Edits to an 80-residue helical minibinder against L-rhamnose mutarotase

The target was L-rhamnose mutarotase from Aquitalea sp. LB_tupeE; the sequence shown may be one domain of it.

Target sequence: MTHGQALCTLAFRMQLYPGQADEYQRRHAAIWPELRTALLDAGIVEYRIFHDANDDALFAVLYCQQPARLAELPSLPVMQQWWAYMADIMVTQPDLAPVQHALHSMFVLSLGEVAPCAS

Starting binder sequence: QSALERAEEELEREYEKLLESDDREGALRAFINFILGLYKSMGLSEEEKRQLSEMFREQMREYRRALKEAEAKEAKEAAQ

Predicted structure:
């Protein structure tokens, strides 16, 4: 059996202002090419964002090879620019970065054996 | 004049440039870069950043409303 490359799962909750889900989705459909490249270059393999219509919360789940590299994203100009661009429709820190509440993994079921991230 | 009052004046002037620009996407990116620069350069407290950010949010909402209205007008004229 060959060990697969370790993938780390990160998840967090963010908060939209009320009624902004369609606008949020529209902006991400037109995600800036430079931002897309920066996210993939940081080692993101897959990134999914879900909306809860009850309270307009967003739940992000991403898979990455090297989670330490994601810590560099907040310092990238294109990341900061995107966050400021999105700040009119969602809850942010004072400097316009989105408020993110880390979520903890509670259960994983996978088809086949996948090596977990070195959590 | 406080650092926050100076930052607000600079942000208002930059917002006026955004409203006047023919290059809407380029001007919007420049406006965004401008407030990010103010956070780095002006020595604002966290509360002052929060207040400046609220001004920026309001400007962005106003700008987007104006943009939607302009796009609707252009689409209507193109259909004539």
């Amino acid at each position: 059996m060959t060990h697969g490359q370790a993938l780390c799962t990160l998840a967090f909750r963010m908060q939209l202002y009320p009624g902004q889900a369609d606008e949020y989705q529209r902006r991400h459909a037109a995600i800036w090419p430079e931002l897309r490249t920066a996210l993939l270059d940081a080692g993101i393999v897959e990134y999914r964002i879900f909306h809860d219509a009850n309270d307009d919360a967003l739940f992000a789940v991403l898979y990455c090879q090297q989670p330490a590299r994601l810590a560099e994203l907040p310092s990238l100009p294109v990341m900061q620019q995107w966050w400021a661009y999105m700040a009119d429709i969602m809850v942010t820190q004072p400097d316009l970065a989105p408020v993110q509440h880390a979520l903890h993994s509670m259960f994983v079921l996978s088809l086949g054996e996948v090596a977990p991230c070195a959590s | 004049q406080s650092a926050l009052e100076r930052a607000e004046e600079e942000l208002e002037r930059e917002y006026e440039k955004l409203l006047e620009s023919d290059d809407r996407e380029g001007a919007l990116r420049a406006f965004i870069n401008f407030i990010l620069g103010l956070y780095k350069s002006m020595g604002l407290s966290e509360e002052e950043k929060r207040q400046l950010s609220e001004m920026f949010r309001e400007q962005m909402r106003e700008y987007r409303r104006a943009l939607k209205e302009a796009e609707a007008k252009e689409a209507k004229e193109a259909a004539q």

Every structure and every change in binding reported here was computed by a model that scores predicted interfaces; none was measured in the laboratory.

Our model suggests that tyrosine in place of Phe56, together with phenylalanine in place of Met60, enhances recognition of the target. Both positions are on the binder's third helix. Phe56 had rested against the target's Ala84 and Leu96; Tyr56 kept both contacts and added a hydrogen bond to the backbone of Ala84. Met60 had touched only the target's Asp88, whereas Phe60 also reached Tyr85. A likely reason is that tyrosine keeps the aromatic ring while adding a polar group, but the two edits came together and this mutant does not divide the gain between them. Both were carried into the new baseline.

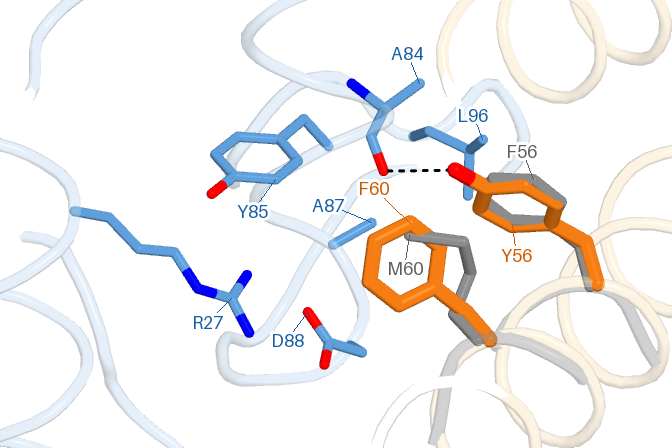
Close-up of tyrosine in place of Phe56 and phenylalanine in place of Met60, near target residues Ala84, Tyr85, Asp88 and Leu96, with old side chains gray, new ones orange and the target blue. Throughout, dashed lines are the polar contacts of just the one model drawn; the text counts only contacts that most of the models share.

Lysine in place of Ile35 and arginine in place of Lys40, both on the second helix, appear to impair predicted binding to the target severely. In the baseline each residue made only a slight contact, Ile35 with the target's Leu96 and Lys40 with its Gln80. The mutant had no reliable predicted placement on the target, so its new contacts cannot be read. Putting a charge beside nonpolar Leu96 may have contributed, though the edits were not tested apart. The baseline stayed as it was.

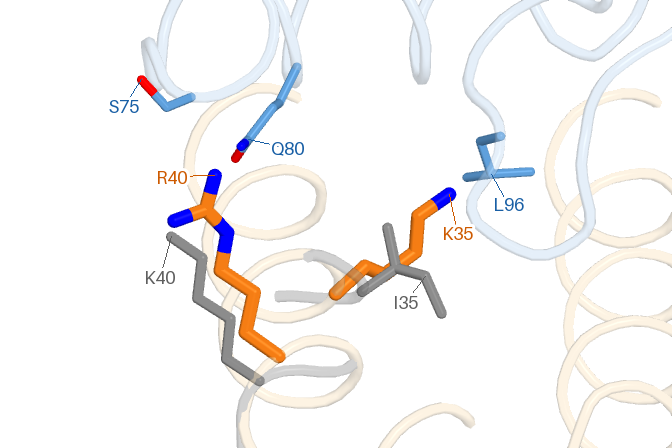
Close-up of lysine in place of Ile35 and arginine in place of Lys40, laid onto the earlier design's pose, near target residues Gln80 and Leu96.

If this binder is edited by placing threonine in place of Leu36, it is predicted to bind the target much less strongly. Leu36, on the second helix, had lain against the target's Gln80 and Gln81. With Thr36 the model could not settle on a trustworthy complex. Threonine is shorter and more polar than leucine, so it probably offered too little nonpolar surface here. The edit was dropped.

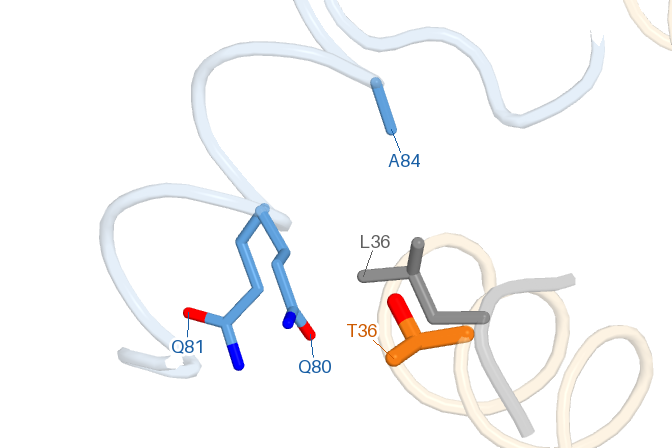
Close-up of threonine in place of Leu36, laid onto the earlier design's pose, near target residues Gln80, Gln81 and Ala84.

Our model suggests that leucine in place of Arg50, combined with glutamine in place of Arg57, strongly hinders recognition of the target. Both residues are on the third helix. Leu50 still touched the target's Pro94, as Arg50 had. Gln57 kept the hydrogen bonds to the target's Tyr17 and Thr92 but lost the one to the backbone of Ala87, along with contact with Tyr17 and Asp88; it now rested against Ala87. Elsewhere, the binder's Ser53 lost its hydrogen bond to the backbone of Pro94 and its contact with Leu96, while Tyr39 gained a hydrogen bond to the Pro94 backbone. Glutamine is shorter than arginine and uncharged, which may explain part of the loss, but the pair leaves the blame undivided. The baseline was unchanged.

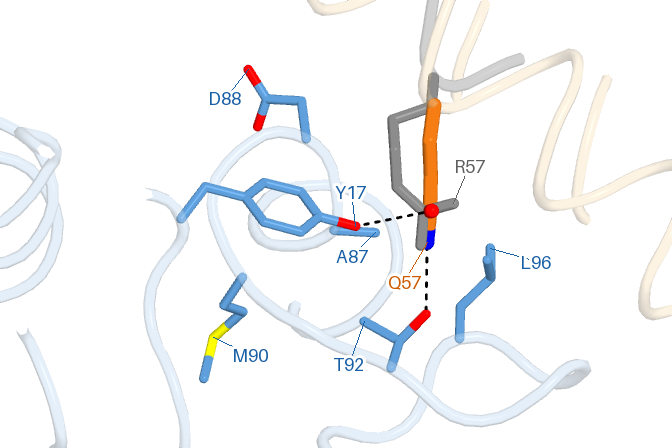
Close-up of glutamine in place of Arg57, near target residues Tyr17, Ala87, Asp88 and Thr92.

Histidine in place of Arg64, on the third helix, appears to impair predicted binding to the target by a wide margin. Arg64 had formed salt bridges with the target's Glu23 and Asp88, despite sitting close to the like-charged Arg26 and Arg27. His64 made neither salt bridge and only lay against Arg27 and Tyr85. Small gains elsewhere, between the binder's Ile32 and the target's Trp32 and between Arg57 and Ala87, did not compensate. Histidine is shorter and often uncharged near neutral pH, so losing the pairing with two acidic residues is the probable cause. Arg64 was retained.

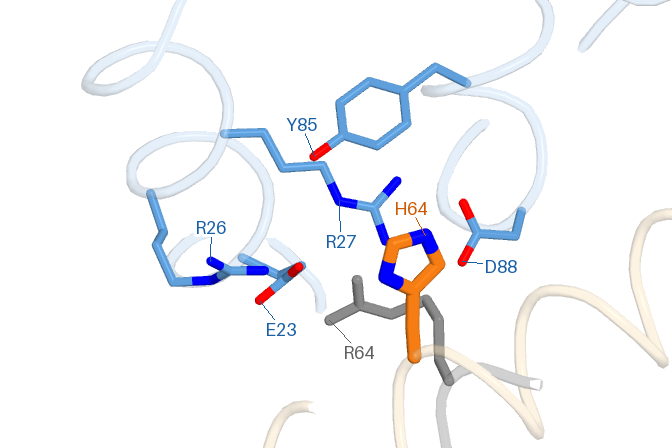
Close-up of histidine in place of Arg64, near target residues Glu23, Arg26, Arg27, Tyr85 and Asp88.

If this binder is edited by placing tyrosine in place of Arg57, it is expected to bind the target far less strongly. In the baseline, Arg57 hydrogen-bonded to the target's Tyr17 and Thr92 and to the backbone of Ala87, and it also touched Tyr17 and Asp88. The tyrosine mutant gave no dependable complex, so what replaced those contacts is unknown. Tyrosine lacks arginine's positive charge and has fewer groups for hydrogen bonding, which probably suits this largely polar set of contacts poorly. This mutant was set aside.

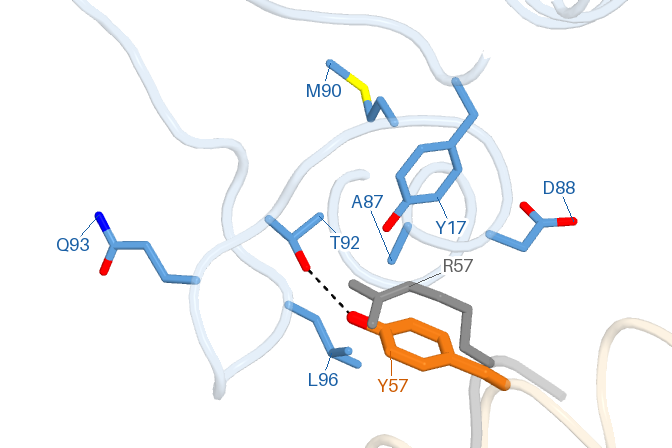
Close-up of tyrosine in place of Arg57, near target residues Tyr17, Ala87, Asp88 and Thr92.

Our model suggests that valine in place of Ser53, on the third helix, greatly hinders recognition of the target. Ser53 had hydrogen-bonded to the backbone of the target's Pro94 and touched Leu96. Val53 kept the Leu96 contact but not the hydrogen bond, as expected of a side chain with no polar group. Neighboring contacts also went: Tyr39 and Tyr56 left Leu96, and Lys49 left Pro94. A new hydrogen bond from the binder's Lys40 to the target's Gln80 did not offset this. Serine stayed in the baseline.

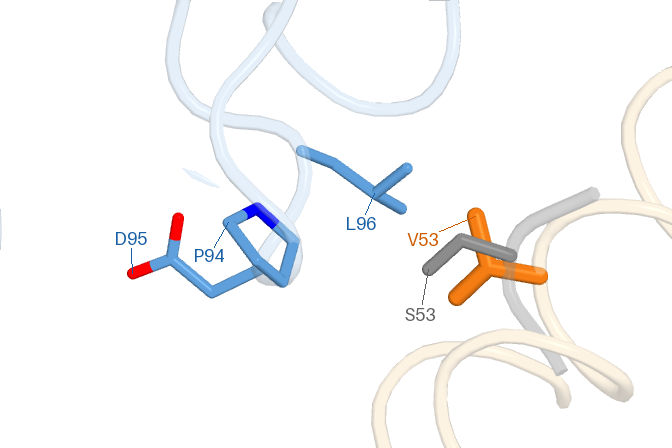
Close-up of valine in place of Ser53, near target residues Pro94, Asp95 and Leu96.

Methionine in place of Leu36 appears to impair predicted binding to the target severely. The side chain remained nonpolar and similar in size, yet its contacts moved: Leu36 had rested on the target's Gln80 and Gln81, whereas Met36 touched Gln80 and Ala84. Methionine's greater flexibility may fit this spot less well, but the contacts alone do not account for so large a drop. Leucine was kept.

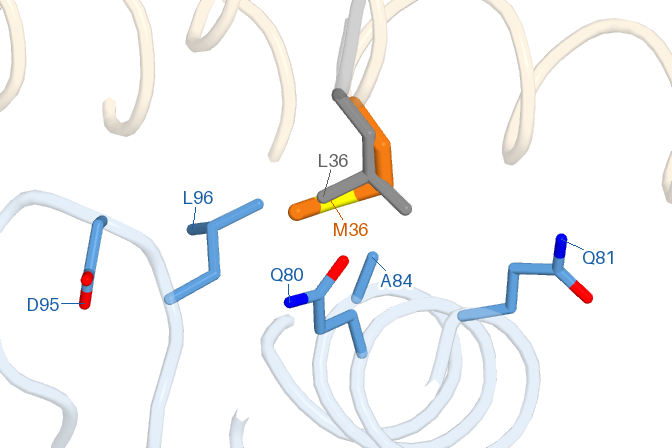
Close-up of methionine in place of Leu36, near target residues Gln80, Gln81 and Ala84.

If this binder is edited by placing lysine in place of Arg29 and lysine in place of Tyr39, it is predicted to bind the target much less strongly. Both positions are on the second helix. Arg29 had lain against the target's Trp32 and hydrogen-bonded to Gln81, and Tyr39 had touched Asp95 and Leu96. No firm model of the edited complex emerged. Lysine at 39 swaps an aromatic ring for a charged chain next to Leu96, a plausible handicap, but the result belongs to the pair. Neither edit was carried forward.

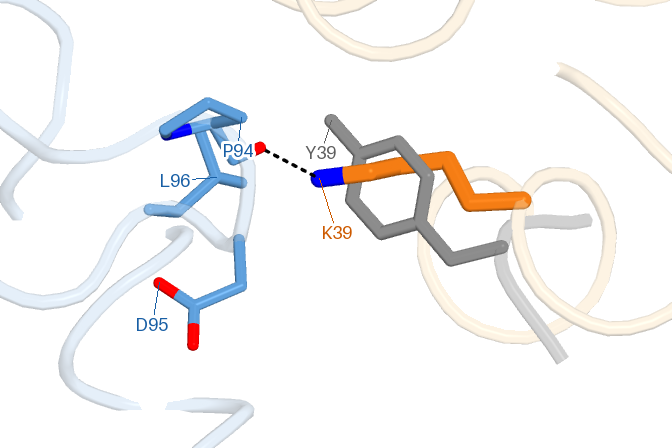
Close-up of lysine in place of Tyr39, near target residues Pro94, Asp95 and Leu96.

Our model suggests that tyrosine in place of Lys49, on the third helix, hinders recognition of the target, though less drastically than most of the losses so far. Lys49 had rested against the target's Pro94; Tyr49 only grazed it, and the binder's Ser53 lost its contact with Leu96. Aromatic rings often pair well with proline, but here the bulkier ring seems not to have found a good fit. The baseline kept lysine.

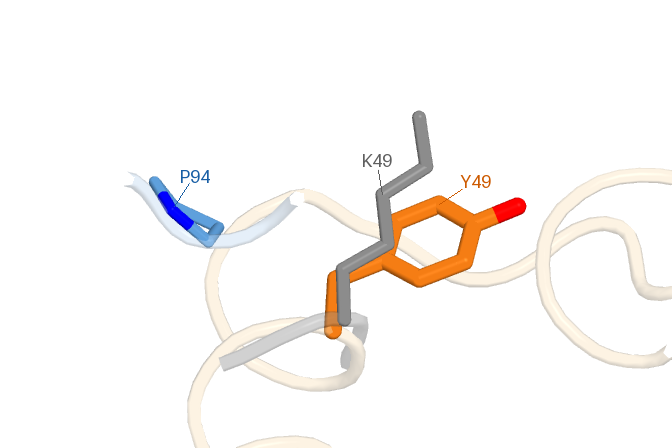
Close-up of tyrosine in place of Lys49, near target residue Pro94.

Methionine in place of Phe60 appears to have almost no effect on predicted binding to the target. Met60 touched the target's Asp88 but not Tyr85, which Phe60 had also reached, while the binder's Arg57 gained contact with Ala87. This mutant restored the starting residue at 60 and kept Tyr56. Its near-equality with the baseline therefore implies that tyrosine at 56 supplied most of the first gain, and that the phenylalanine ring added little. Phe60 remained in the baseline.

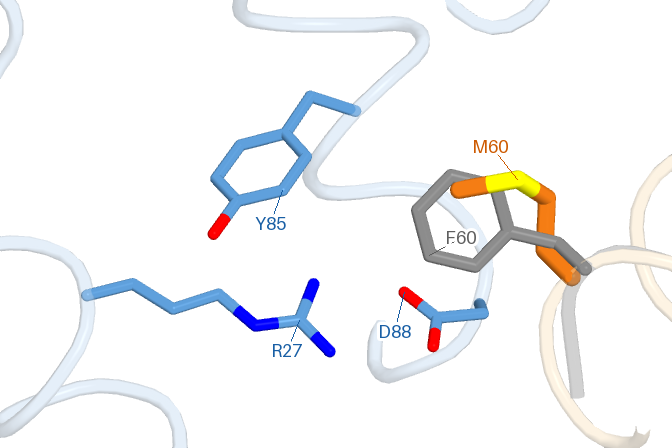
Close-up of methionine in place of Phe60, near target residues Arg27, Tyr85 and Asp88.

If this binder is edited by placing arginine in place of Phe60, it is predicted to bind the target more strongly. Arg60 still touched the target's Tyr85 and Asp88, and it added a salt bridge with Asp88 and hydrogen bonds to the backbone of Ala84 and Tyr85. There were costs: it sat near the like-charged Arg27, Ser53 lost contact with Leu96, Arg57 lost contact with Asp88, and Arg61 lost its hydrogen bond to the Asp88 backbone. The positive charge opposite acidic Asp88 probably outweighed them. Arg60 joined the baseline.

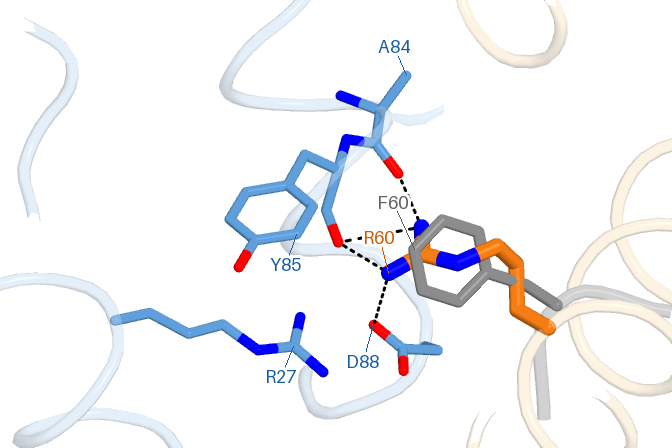
Close-up of arginine in place of Phe60, near target residues Arg27, Ala84, Tyr85 and Asp88.

Our model suggests that glutamate in place of Tyr39 strongly hinders recognition of the target. Tyr39 had rested against the target's Asp95 and Leu96. The glutamate mutant could not be placed on the target with any assurance. A negative side chain is a poor match for both neighbors, since Asp95 carries the same charge and Leu96 is nonpolar. Tyr39 stayed in the baseline.

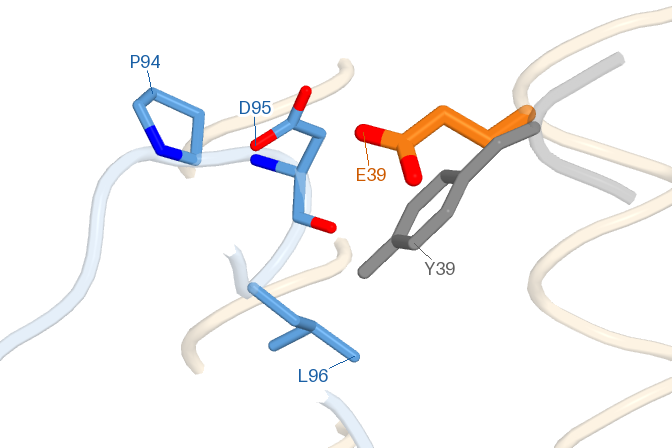
Close-up of glutamate in place of Tyr39, laid onto the earlier design's pose, near target residues Pro94, Asp95 and Leu96.

Lysine in place of Leu36 and isoleucine in place of Arg64 appear to impair predicted binding to the target heavily. Leu36 had been in contact with the target's Gln80, Gln81 and Ala84, and Arg64 had held a salt bridge with Asp88 while lying near Arg27. The mutant's predicted position was too uncertain to interpret. One edit put a charge where a nonpolar side chain had been and the other removed the charge that paired with Asp88. Either could have done harm, and this mutant cannot say which mattered more. The baseline was kept.

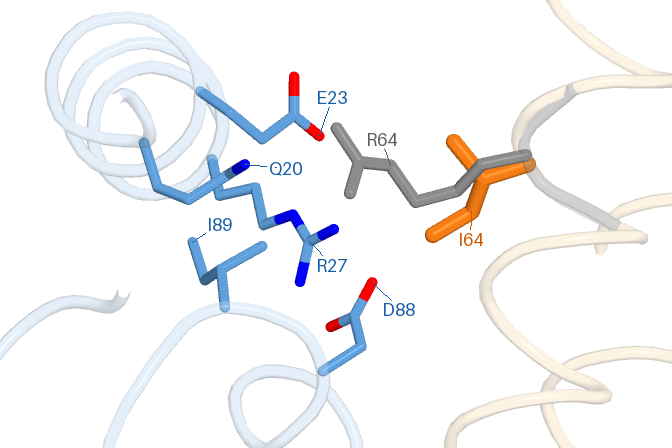
Close-up of isoleucine in place of Arg64, laid onto the earlier design's pose, near target residues Glu23, Arg27 and Asp88.

If this binder is edited by placing leucine in place of Tyr39, it is expected to bind the target more strongly. Leu39 kept the same neighbors as Tyr39, the target's Asp95 and Leu96, and the adjacent Lys40 gained a hydrogen bond to Gln80. Leucine is smaller and wholly nonpolar, which may make it a better partner for Leu96. Leu39 entered the baseline alongside Tyr56 and Arg60.

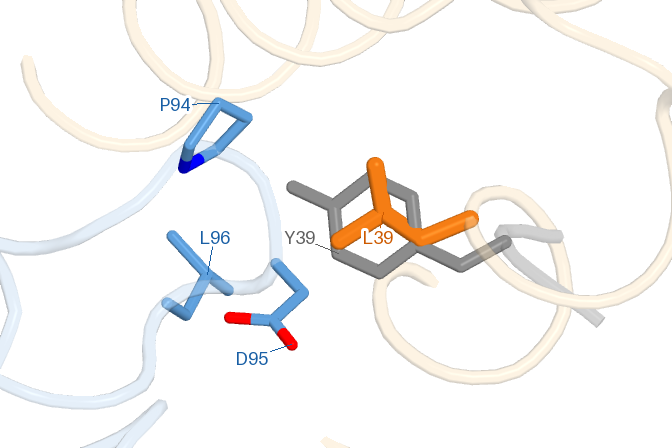
Close-up of leucine in place of Tyr39, near target residues Pro94, Asp95 and Leu96.

Our model suggests that phenylalanine in place of Ile35 hinders recognition of the target. Phe35 still touched the target's Leu96, as Ile35 had. However, the binder's Leu39 lost its contacts with Asp95 and Leu96, and Arg57 lost contact with Tyr17. The larger ring probably crowded its surroundings, since its own contact survived while neighboring ones did not. Isoleucine was retained.

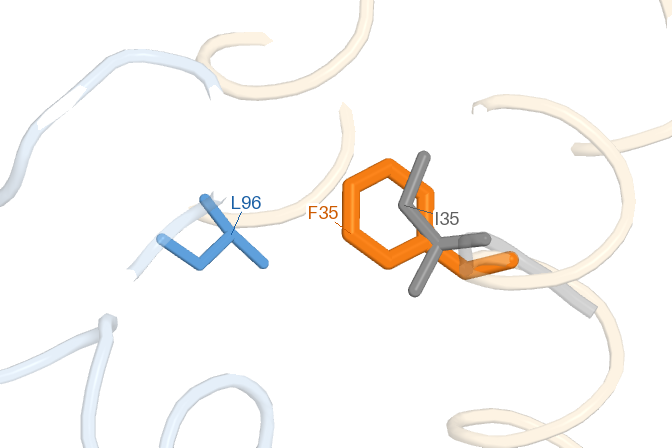
Close-up of phenylalanine in place of Ile35, near target residue Leu96.

Threonine in place of Arg61, on the third helix, appears to have little or no effect on predicted binding to the target. Arg61 had hydrogen-bonded to the backbone of the target's Asp88; Thr61, much shorter, made only a marginal contact there. That hydrogen bond seems to contribute little, perhaps because Arg60 and Arg64 already engage Asp88 through salt bridges. With no clear advantage, the edit was not adopted.

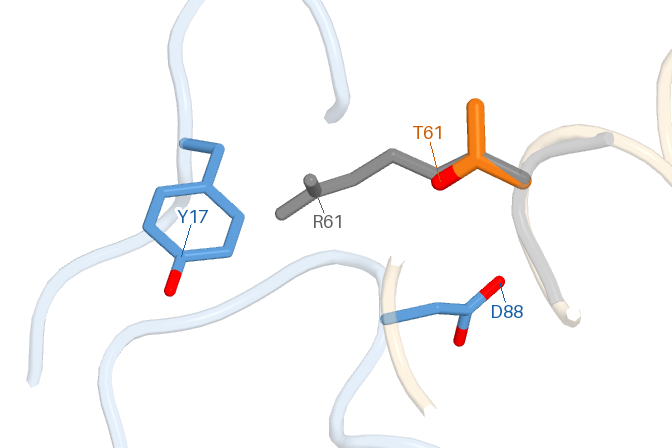
Close-up of threonine in place of Arg61, near target residues Tyr17 and Asp88.

If this binder is edited by placing glutamate in place of Leu36, it is predicted to bind the target far less strongly. The leucine had covered the target's Gln80, Gln81 and Ala84. Once it was replaced, the modelling yielded no credible interface. A charged side chain is costly to bury against a surface that offers it no opposite charge, which is the likely difficulty. Leu36 stayed.

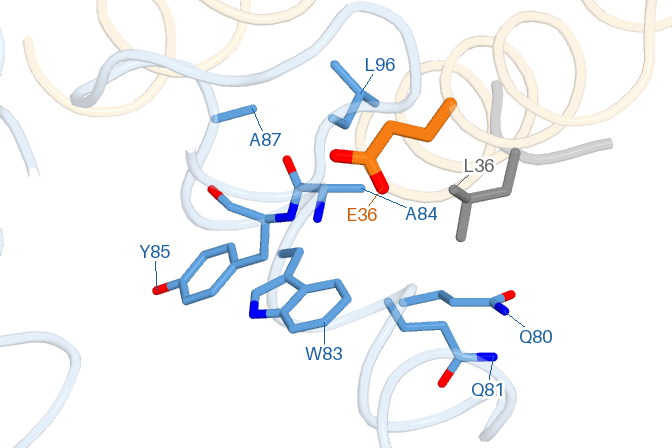
Close-up of glutamate in place of Leu36, laid onto the earlier design's pose, near target residues Gln80, Gln81 and Ala84.

Our model suggests that proline in place of Arg60 severely hinders recognition of the target. Pro60 retained only contact with the target's Asp88, losing the salt bridge to it, the hydrogen bonds to the backbone of Ala84 and Tyr85, and the contact with Tyr85. Arg61 gained contact with Tyr17, which did not make up the difference. Proline has no charge and is also prone to disrupt a helix, so both effects may have counted. Arg60 was kept.

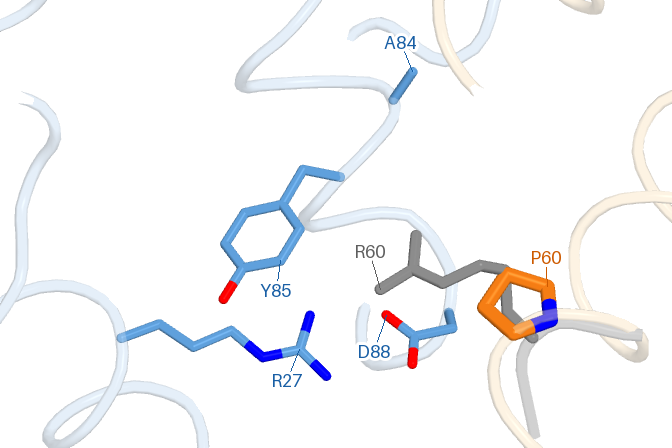
Close-up of proline in place of Arg60, near target residues Arg27, Ala84, Tyr85 and Asp88.

The best design overall was therefore the baseline carrying leucine at 39, tyrosine at 56 and arginine at 60, which is predicted to bind far more strongly than the starting binder.

Final binder sequence: QSALERAEEELEREYEKLLESDDREGALRAFINFILGLLKSMGLSEEEKRQLSEMYREQRREYRRALKEAEAKEAKEAAQ

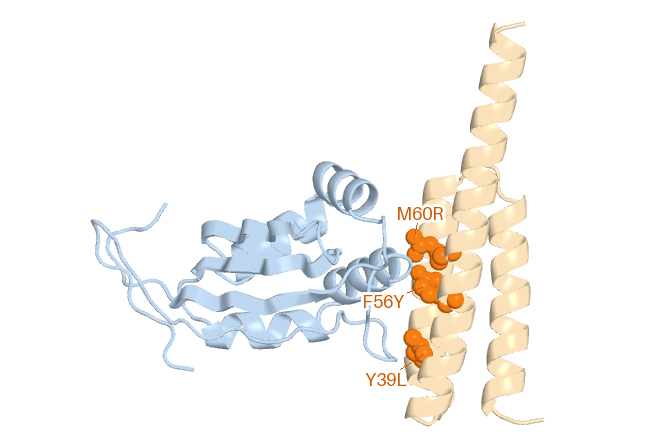
The whole final complex, with the target pale blue, the binder pale orange and the side chains that differ from the start shown as orange spheres.

Taken together, the predictions favor a binder that presents two different surfaces to this target. The second helix should offer compact nonpolar side chains. Leucine at 36, against the target's Gln80, Gln81 and Ala84, was the most exacting position: threonine, methionine and glutamate each cost a great deal, and lysine failed alongside a second edit. At 39, beside Asp95 and Leu96, leucine was favored over tyrosine and glutamate was strongly disfavored; lysine also did badly, though only in a pair. At 35, isoleucine was preferred to the bulkier phenylalanine, while lysine there was tried only in combination.

The third helix should bring polar and positively charged groups to the target's Asp88 and nearby backbone. Arginine at 60 was favored over phenylalanine, which was about equal to methionine, and proline should be avoided. Arginine at 64 was much preferred to histidine, and its replacement by isoleucine failed in a pair. Arginine at 57, which bridges Tyr17, Thr92 and the backbone of Ala87, was far better than tyrosine in the predictions; glutamine there was tested only with another change. Nearby, serine at 53 should keep its hydrogen bond to the Pro94 backbone, lysine at 49 was preferred to tyrosine, and tyrosine at 56 seems to combine ring contacts with a useful hydrogen bond to the backbone of Ala84. Position 61 looked tolerant, since threonine did about as well as arginine.

Some questions stay open. Arg29, Lys40 and Arg50 were changed only alongside other residues, and Leu28, Ile32 and Asn33 were never changed, so their individual importance is unknown. The broad advice the predictions favor is to avoid charge on the nonpolar face of the second helix, to keep the arginines that meet Asp88 at 60 and 64, and not to assume that a larger side chain will improve predicted binding.